Interviewer: A lysine sits on a loop of our target, a DUF1653 domain-containing protein, with several side chains of a nanobody binder gathered around it. Here are the starting sequences, each numbered sequentially rather than by an antibody scheme.

Target: MREIKIGGKYKHYKGNLYEVIMVARDSDNPKRELVVYRGLYDSPEFGKNPVWVRSKEDFLAKVTEDGKTFFKFEEVMRKTE

Starting binder: QVQLVESGGGLVRTGGSLRLSCAASGSGASDINAKWYRQAPGLQREWIATILVGQPPRYASSVEGRFTGSRENEETVYLYLNNLEPEDTAVYYCEVSPIDSDESYWGQGTQVTVSS

Structure prediction before any mutation:
């Protein structure tokens, strides 16, 4: 299972870029982890760098499109890594 | 659910121009990301443009410089087709996704026919 990198940048497969802020636990179900992340974009409806949340399982999930399987959120590699 | 209407196709002479429209409506139709594709008879669907919220448009090399994407508002995007050639004849499709959504919505397509 991939590790989520706090402060890491990810590209959603639909194209937008995001940065992970933190991972939290659901107080009603502490085994459920939630990824808190921000869009690296300005949204007319949701404002600058809107903050989103989804389960860790969903964030790390794969999608299948046109017979190809890939990550829903792909980490953006640093140029100098 | 998001409903999607593509329009603006038609018959045009070589060198002509058209404006295609992709309009989203319905529950959840907020700030949309849009991608334009086209499919000529007997060929595979070809990506031609991407219009992301808060980003400049991106284009396939086959149409760069001739086609221009723009955002009208949170629910509507355009694709301006300029200097059309017969090879641009195809059904043009718009795929939309609301911002931070895993869902995609497709229209029925709009026919563009370029005559000599």
């Amino acid at each position: 299972m991939r590790e989520i990198k706090i402060g890491g940048k990810y590209k959603h497969y639909k194209g937008n870029l995001y940065e992970v802020i933190m991972v939290a636990r659901d107080s009603d179900n502490p085994k459920r982890e939630l990824v808190v992340y921000r869009g690296l974009y300005d949204s007319p409806e949701f404002g600058k760098n809107p903050v989103w949340v989804r389960s860790k399982e969903d964030f790390l999930a794969k999608v299948t499109e046109d017979g190809k399987t890939f990550f829903k959120f792909e980490e953006v590699m640093r140029k100098t890594e | 659910q998001v409903q999607l209407v593509e329009s603006g196709g038609g018959l045009v002479r070589t060198g002509g121009s058209l404006r295609l429209s992709c309009a989203a409506s319905g529950s959840g139709a907020s700030d949309i990301n849009a991608k334009w594709y086209r499919q000529a008879p007997g060929l595979q669907r070809e990506w031609i443009a991407t219009i992301l919220v808060g980003q400049p448009p991106r284009y396939a090399s086959s149409v760069e410089g001739r086609f221009t994407g723009s955002r009208e508002n949170e629910e509507t995007v355009y694709l301006y087709l300029n200097n059309l050639e017969p090879e641009d004849t195809a059904v043009y499709y718009c795929e939309v996704s609301p911002i931070d959504s895993d869902e995609s919505y497709w229209g029925q397509g709009t026919q563009v026919t370029v005559s000599s």

Designer: That is the target's Lys14. Every structure and binding effect we discuss is a computed prediction, not a measurement. Mutations are always in the binder, and each mutant is compared with the parent, the best design so far.

Interviewer: Take Val53Arg/Asp102Glu. Val53 in CDR2 grazes the target, while Asp102 in CDR3 hydrogen-bonds to the target's His12 and Tyr13 and forms salt bridges with its Arg54 and Lys72. Does the pair improve complementarity?

Designer: No, predicted binding worsens, and no reliable pose emerges. Glutamate keeps the charge but may overreach those partners, or arginine may be too bulky.

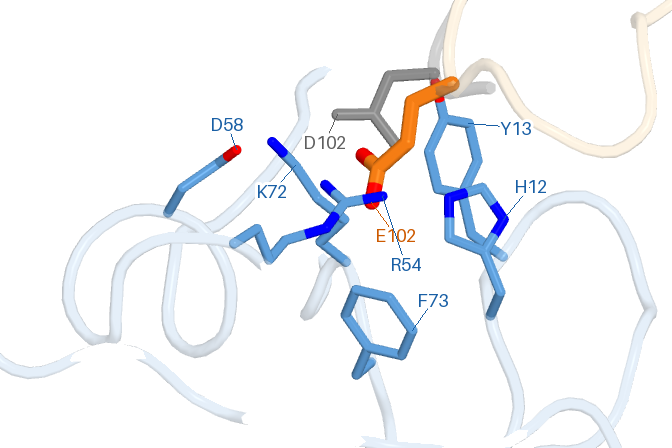
Asp102Glu overlaid on the parent's pose near the target's His12, Arg54 and Lys72, with the old side chain gray, the new one orange and target residues blue. Dashes in these pictures mark polar contacts in a single prediction; a bond that most other predictions lack is treated as absent in the text.

Interviewer: Asp31 in CDR1 hydrogen-bonds to the target's Ser43 and Glu45 backbone, close to that glutamate's like charge. Does the nanobody bind better with Asp31Pro?

Designer: No, worse, in the prediction, and its placement becomes uncertain. Proline removes the repulsion, but probably sacrifices those bonds and constrains the loop.

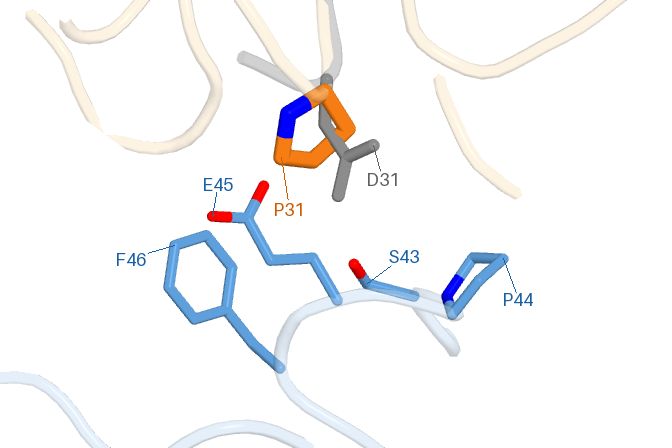
Asp31Pro beside the target's Ser43, Pro44 and Glu45.

Interviewer: What would you expect from Asn33Val/Thr50Ser? Asn33 in CDR1 hydrogen-bonds to the target's Asn16, and Thr50 in CDR2 makes no lasting contact.

Designer: Expect stronger binding, probably, so this becomes the parent. Val33 rests against the target's Lys14, as does the binder's Lys35, which gains a salt bridge to the target's Glu65. Asp102 loses its two hydrogen bonds. Valine may suit lysine's hydrocarbon stem, though Ser50 could contribute without touching the target.

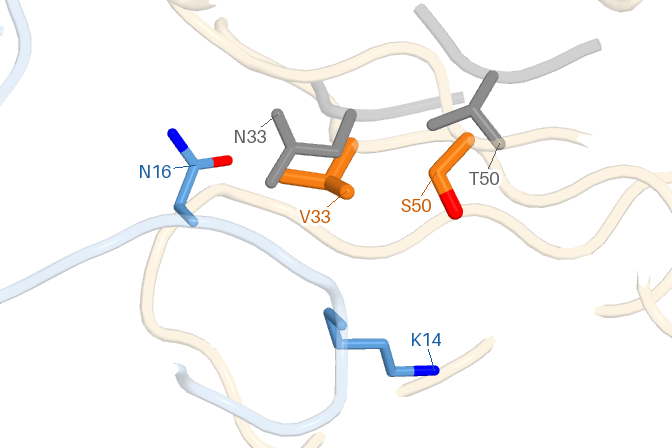
Asn33Val/Thr50Ser with the target's Lys14 and Asn16.

Interviewer: Gln55 in CDR2 hydrogen-bonds to the target's Asn16 and the backbone of Leu17 and Leu40. Ser104 in CDR3 bonds to its Lys14. Does Gln55Trp/Ser104Asp give better affinity?

Designer: No, predicted affinity is far poorer, with no dependable pose. Tryptophan cannot copy glutamine's amide bonding, which may outweigh any attraction between aspartate and lysine.

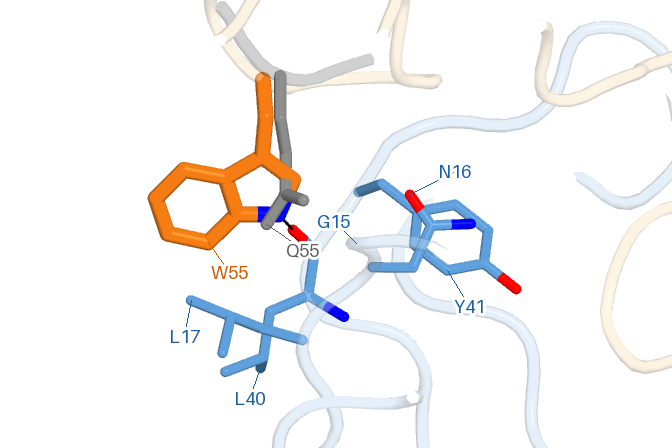
Gln55Trp near the target's Asn16, Leu17 and Leu40.

Interviewer: Asp31 still holds the target's Ser43 and Glu45, and Ile99 in CDR3 nestles among its Asn16, Tyr41, Phe46 and Trp52. Does Asp31Glu/Ile99Phe improve the fit?

Designer: No, modelled binding worsens sharply, and the complex is unresolved. Both side chains grow, so phenylalanine may crowd the aromatic patch, or glutamate may overshoot its partners.

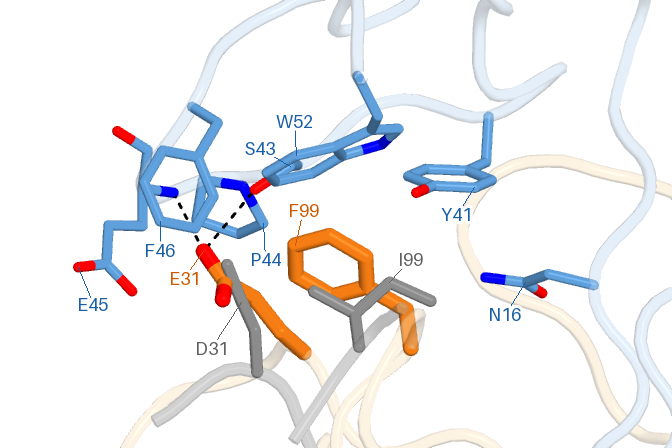
Asp31Glu/Ile99Phe among the target's Tyr41, Ser43, Glu45, Phe46 and Trp52.

Interviewer: Is binding better with Val33Asn/Ile99Leu, changing the valine against the target's Lys14 and the isoleucine on that patch?

Designer: No, it is predicted to be much worse, without a credible pose. The starting design docks with Asn33, so I suspect leucine's different branching, though undoing the valine may cost something too.

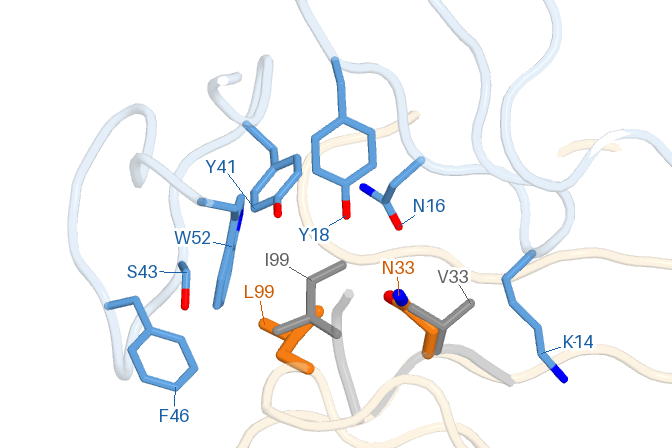
Val33Asn/Ile99Leu overlaid on the parent's pose, with the target's Lys14, Tyr41, Phe46 and Trp52.

Interviewer: Lys35 in CDR1 lies against the target's Lys14 and pairs with its Glu65. What should Lys35Arg do?

Designer: Expect stronger binding, and we carry it forward. Arg35 keeps both contacts despite the lysine's nearby positive charge. The backbone of the binder's Glu103 gains a hydrogen bond to Lys14, while its Glu74 leaves the target's Pro44. Arginine's broad, flat head plausibly engages Glu65 better.

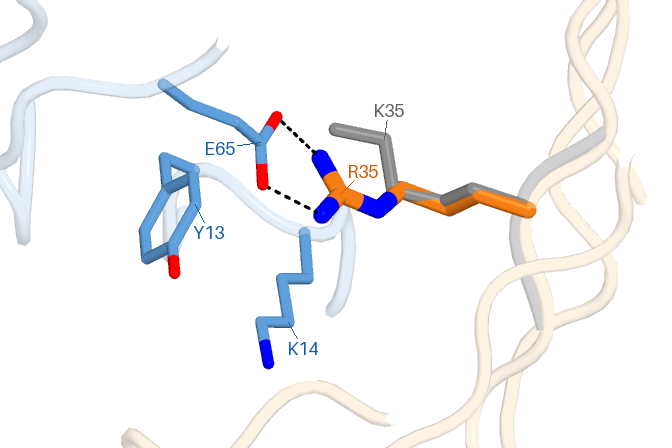
Lys35Arg with the target's Tyr13, Lys14 and Glu65.

Interviewer: Does Ile99Gly, removing the side chain on the target's aromatic patch, give better affinity than the parent has?

Designer: No, computed affinity is far poorer. The binder still docks, but Gly99 makes no lasting contact, and Leu52 and Val53 lose packing on the target's Asn16 and Ser43. This lone mutation suggests that isoleucine supplies hydrophobic contact and steadies neighbouring loops.

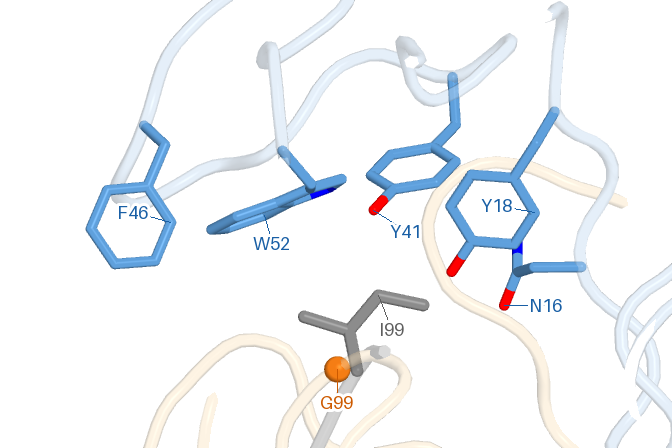
Ile99Gly beside the target's Tyr41, Phe46 and Trp52.

Interviewer: Ser30 in CDR1 hydrogen-bonds to the target's Glu45. Val53 now touches its Tyr41 and Ser43, with a backbone bond to Asn16. Does Ser30Asn/Val53Gly improve complementarity?

Designer: No, predicted binding falls steeply, leaving no trustworthy pose. Glycine may give up packing and loosen CDR2, while asparagine may misplace the bond to Glu45.

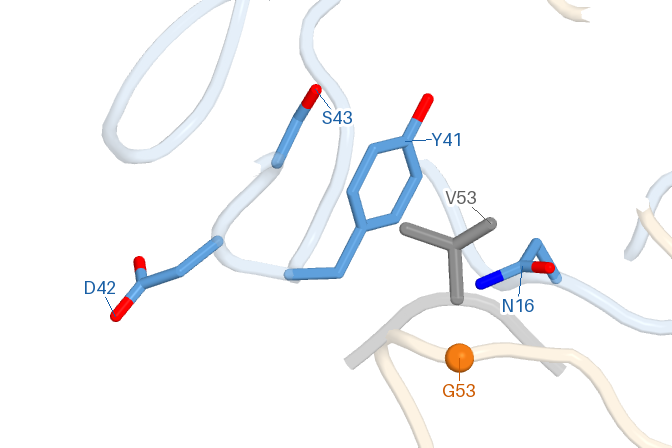
Val53Gly overlaid on the parent's pose near the target's Asn16, Tyr41 and Ser43.

Interviewer: Leu52 in CDR2 covers the target's Gly15 and Asn16, and Asp102 bridges its Arg54 and Lys72. Does the nanobody bind better with Leu52Gln/Asp102Glu?

Designer: No, far worse, by prediction, and it finds no settled position. Glu102 again accompanies a loss, though never alone. A polar glutamine may also suit that surface less than leucine does.

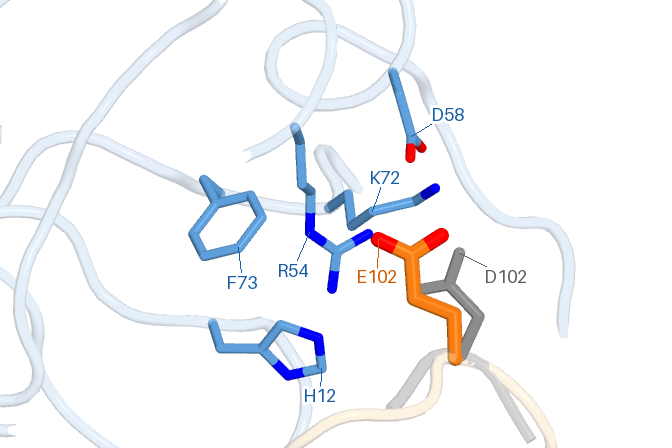
Asp102Glu overlaid on the parent's pose near the target's Arg54, Asp58 and Lys72.

Interviewer: What would you expect from Leu52Ile/Ser97Tyr? Besides that leucine, it changes Ser97 in CDR3, which touches and hydrogen-bonds to the target's Lys14.

Designer: Expect much weaker binding, with no convincing pose. There is probably little room for a ring beside Lys14, though isoleucine's shape could also be responsible.

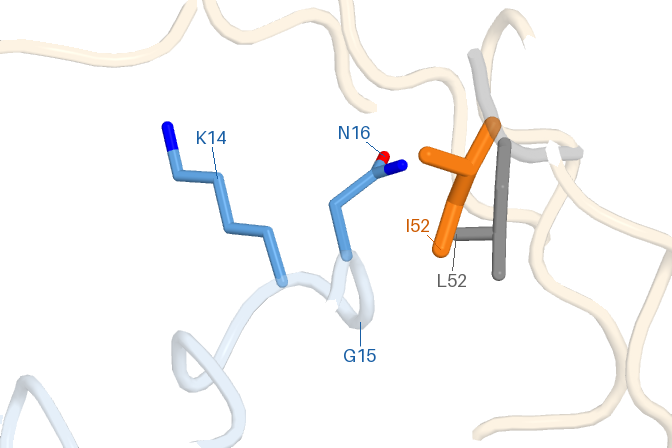
Leu52Ile overlaid on the parent's pose near the target's Lys14, Gly15 and Asn16.

Interviewer: Does Asp102Asn/Ser104Gly improve affinity? Those residues engage the target's Arg54 and Lys72, and its Lys14, respectively.

Designer: No, predicted affinity is much poorer, and the docking is uncertain. Neutral asparagine cannot form salt bridges and glycine has no hydroxyl, so either loss could explain it.

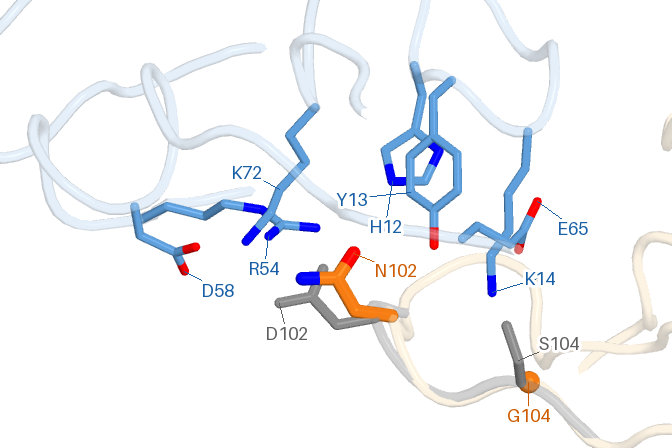
Asp102Asn/Ser104Gly overlaid on the parent's pose near the target's Lys14, Arg54 and Lys72.

Interviewer: Ser97 and the backbone of Glu103, both in CDR3, hydrogen-bond to the target's Lys14. Does Ser97Arg/Glu103Phe make a better match?

Designer: No, modelled binding worsens greatly, and no clear arrangement emerges. Arginine would bring bulk and positive charge to a crowded lysine, although phenylalanine may also disturb the loop.

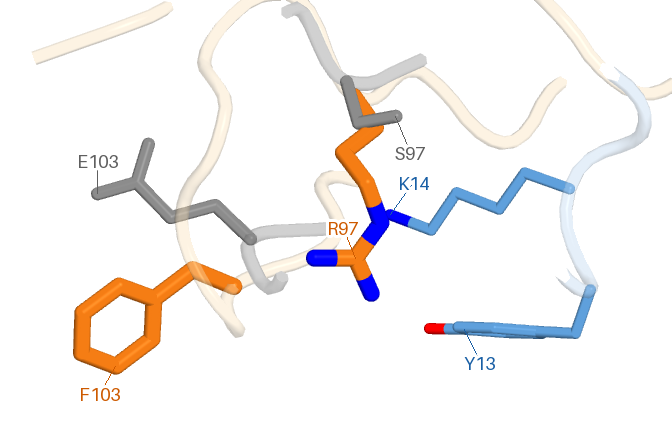
Ser97Arg/Glu103Phe overlaid on the parent's pose beside the target's Tyr13 and Lys14.

Interviewer: In CDR3, Asp100 hydrogen-bonds to the target's Tyr37, touches its Trp52 and forms a salt bridge with its Arg54. Ser101 skims its His12 and Lys14. Is binding better with Asp100Gly/Ser101Thr?

Designer: Yes, better, in the prediction, making this the parent. Both new residues only brush the target. Asp102 regains its bond to the target's His12, while Ile99 loses contact with Trp52. The contacts don't readily explain the gain. Perhaps glycine relaxes the loop or avoids burying a charge among aromatics, but threonine may contribute.

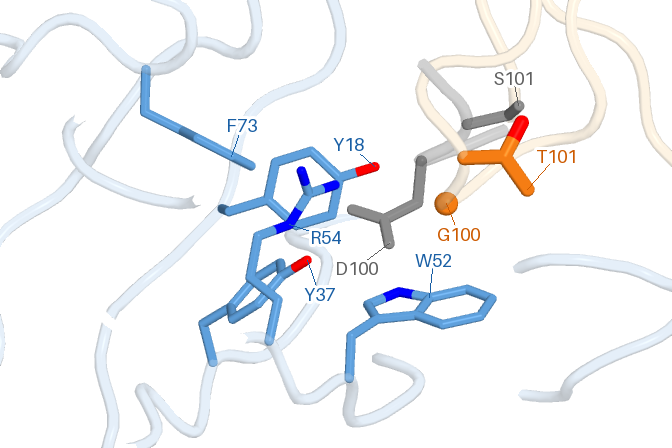
Asp100Gly/Ser101Thr with the target's Tyr18, Tyr37, Trp52 and Arg54.

Interviewer: Gly54 in CDR2 hardly reaches the target's Tyr41 and Asp42. What would Gly54Asp do?

Designer: Expect roughly unchanged binding, so the parent stays. Asp54 touches both and hydrogen-bonds to the backbone of Asp42, but repulsion between the two acids may cancel the benefit.

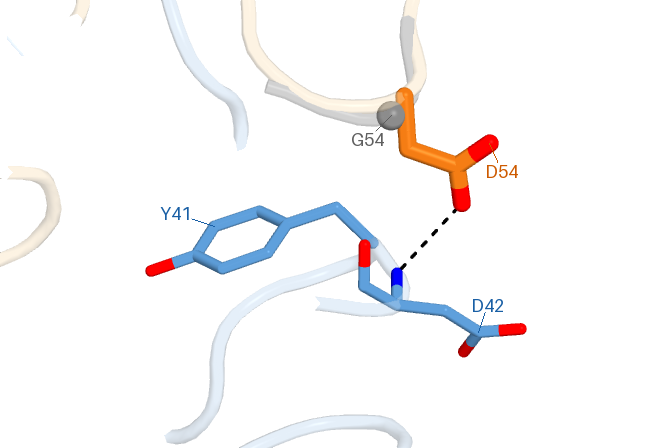
Gly54Asp beside the target's Tyr41 and Asp42.

Interviewer: Gly100 lightly touches the target's aromatics, and Glu103 holds its Lys14 through the backbone. Does Gly100Ala/Glu103Leu give better affinity?

Designer: No, computed affinity is far poorer. Ala100 meets the target's Phe46 and Trp52, and Leu103 keeps the backbone bond, so the contacts offer little explanation. Losing glycine's flexibility, or an acid near Lys14, might matter.

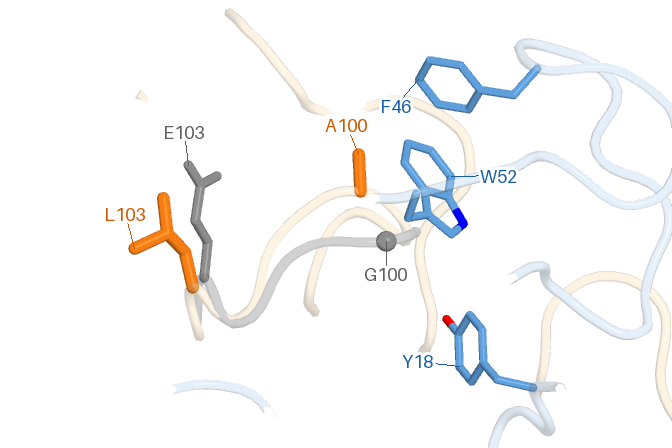
Gly100Ala/Glu103Leu with the target's Tyr18, Phe46 and Trp52.

Interviewer: Arg35 pairs with the target's Glu65, and Leu52 covers its Gly15 and Asn16. Does Arg35His/Leu52Thr improve complementarity?

Designer: No, predicted binding worsens considerably. His35 bonds to the backbone of the target's Lys14 but has no salt bridge, and Thr52 reaches only Gly15. The binder's Tyr37 and Gln55 also lose hydrogen bonds. Both replacements seem too short.

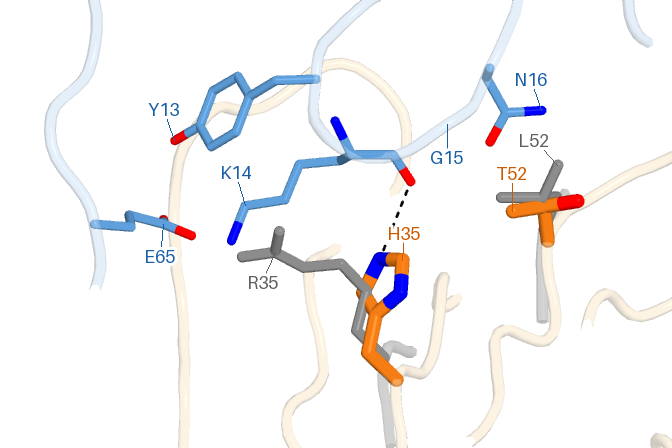
Arg35His/Leu52Thr with the target's Lys14, Gly15, Asn16 and Glu65.

Interviewer: Does the nanobody bind better with Leu52Phe/Thr101Asp, changing that same leucine and the threonine skimming the target's His12 and Lys14?

Designer: No, it is predicted to bind far worse, with no firm pose. Phenylalanine may be too large against Gly15, or another acid may unsettle CDR3.

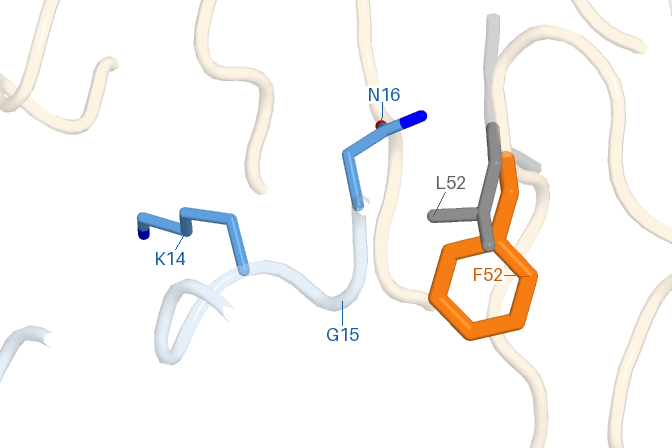
Leu52Phe near the target's Lys14, Gly15 and Asn16.

Interviewer: Which design comes out best overall?

Designer: The one carrying Asn33Val/Lys35Arg/Thr50Ser/Asp100Gly/Ser101Thr. It is predicted to bind far better than the start, with a confidently modelled interface.

Final binder: QVQLVESGGGLVRTGGSLRLSCAASGSGASDIVARWYRQAPGLQREWIASILVGQPPRYASSVEGRFTGSRENEETVYLYLNNLEPEDTAVYYCEVSPIGTDESYWGQGTQVTVSS

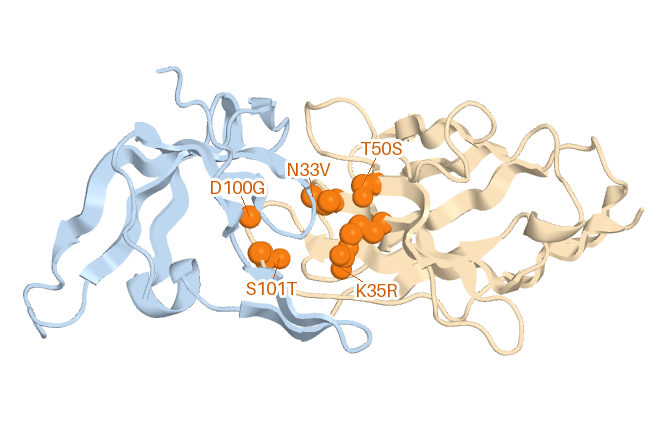
The final complex, with the target pale blue, the binder pale orange and side chains that differ from the start as orange spheres.

Interviewer: So what does this target want from a binder?

Designer: The predictions favor surrounding its Lys14 with the binder's hydrophobic Val33, small Ser97 and acidic Glu95, while Arg35 reaches across to the target's Glu65. They favor Ile99 on the target's Tyr41 and Phe46, and a short acid, Asp102, between its Arg54 and Lys72. The best design also covers the target's Gly15 and Asn16 with Leu52 and Gln55, hydrogen-bonds to its Ser43 and Glu45 through Asp31 and Ser30, and pairs a flexible Gly100 with Thr101.

They argue against removing the side chain at binder position 99 or putting proline at 31. More tentatively, since these mutations come in pairs, they disfavor bulk at 97, reshaping Leu52 or Ile99, and lengthening or neutralizing Asp102. Extra contacts alone do not ensure better predicted binding, especially when they bring two acids together.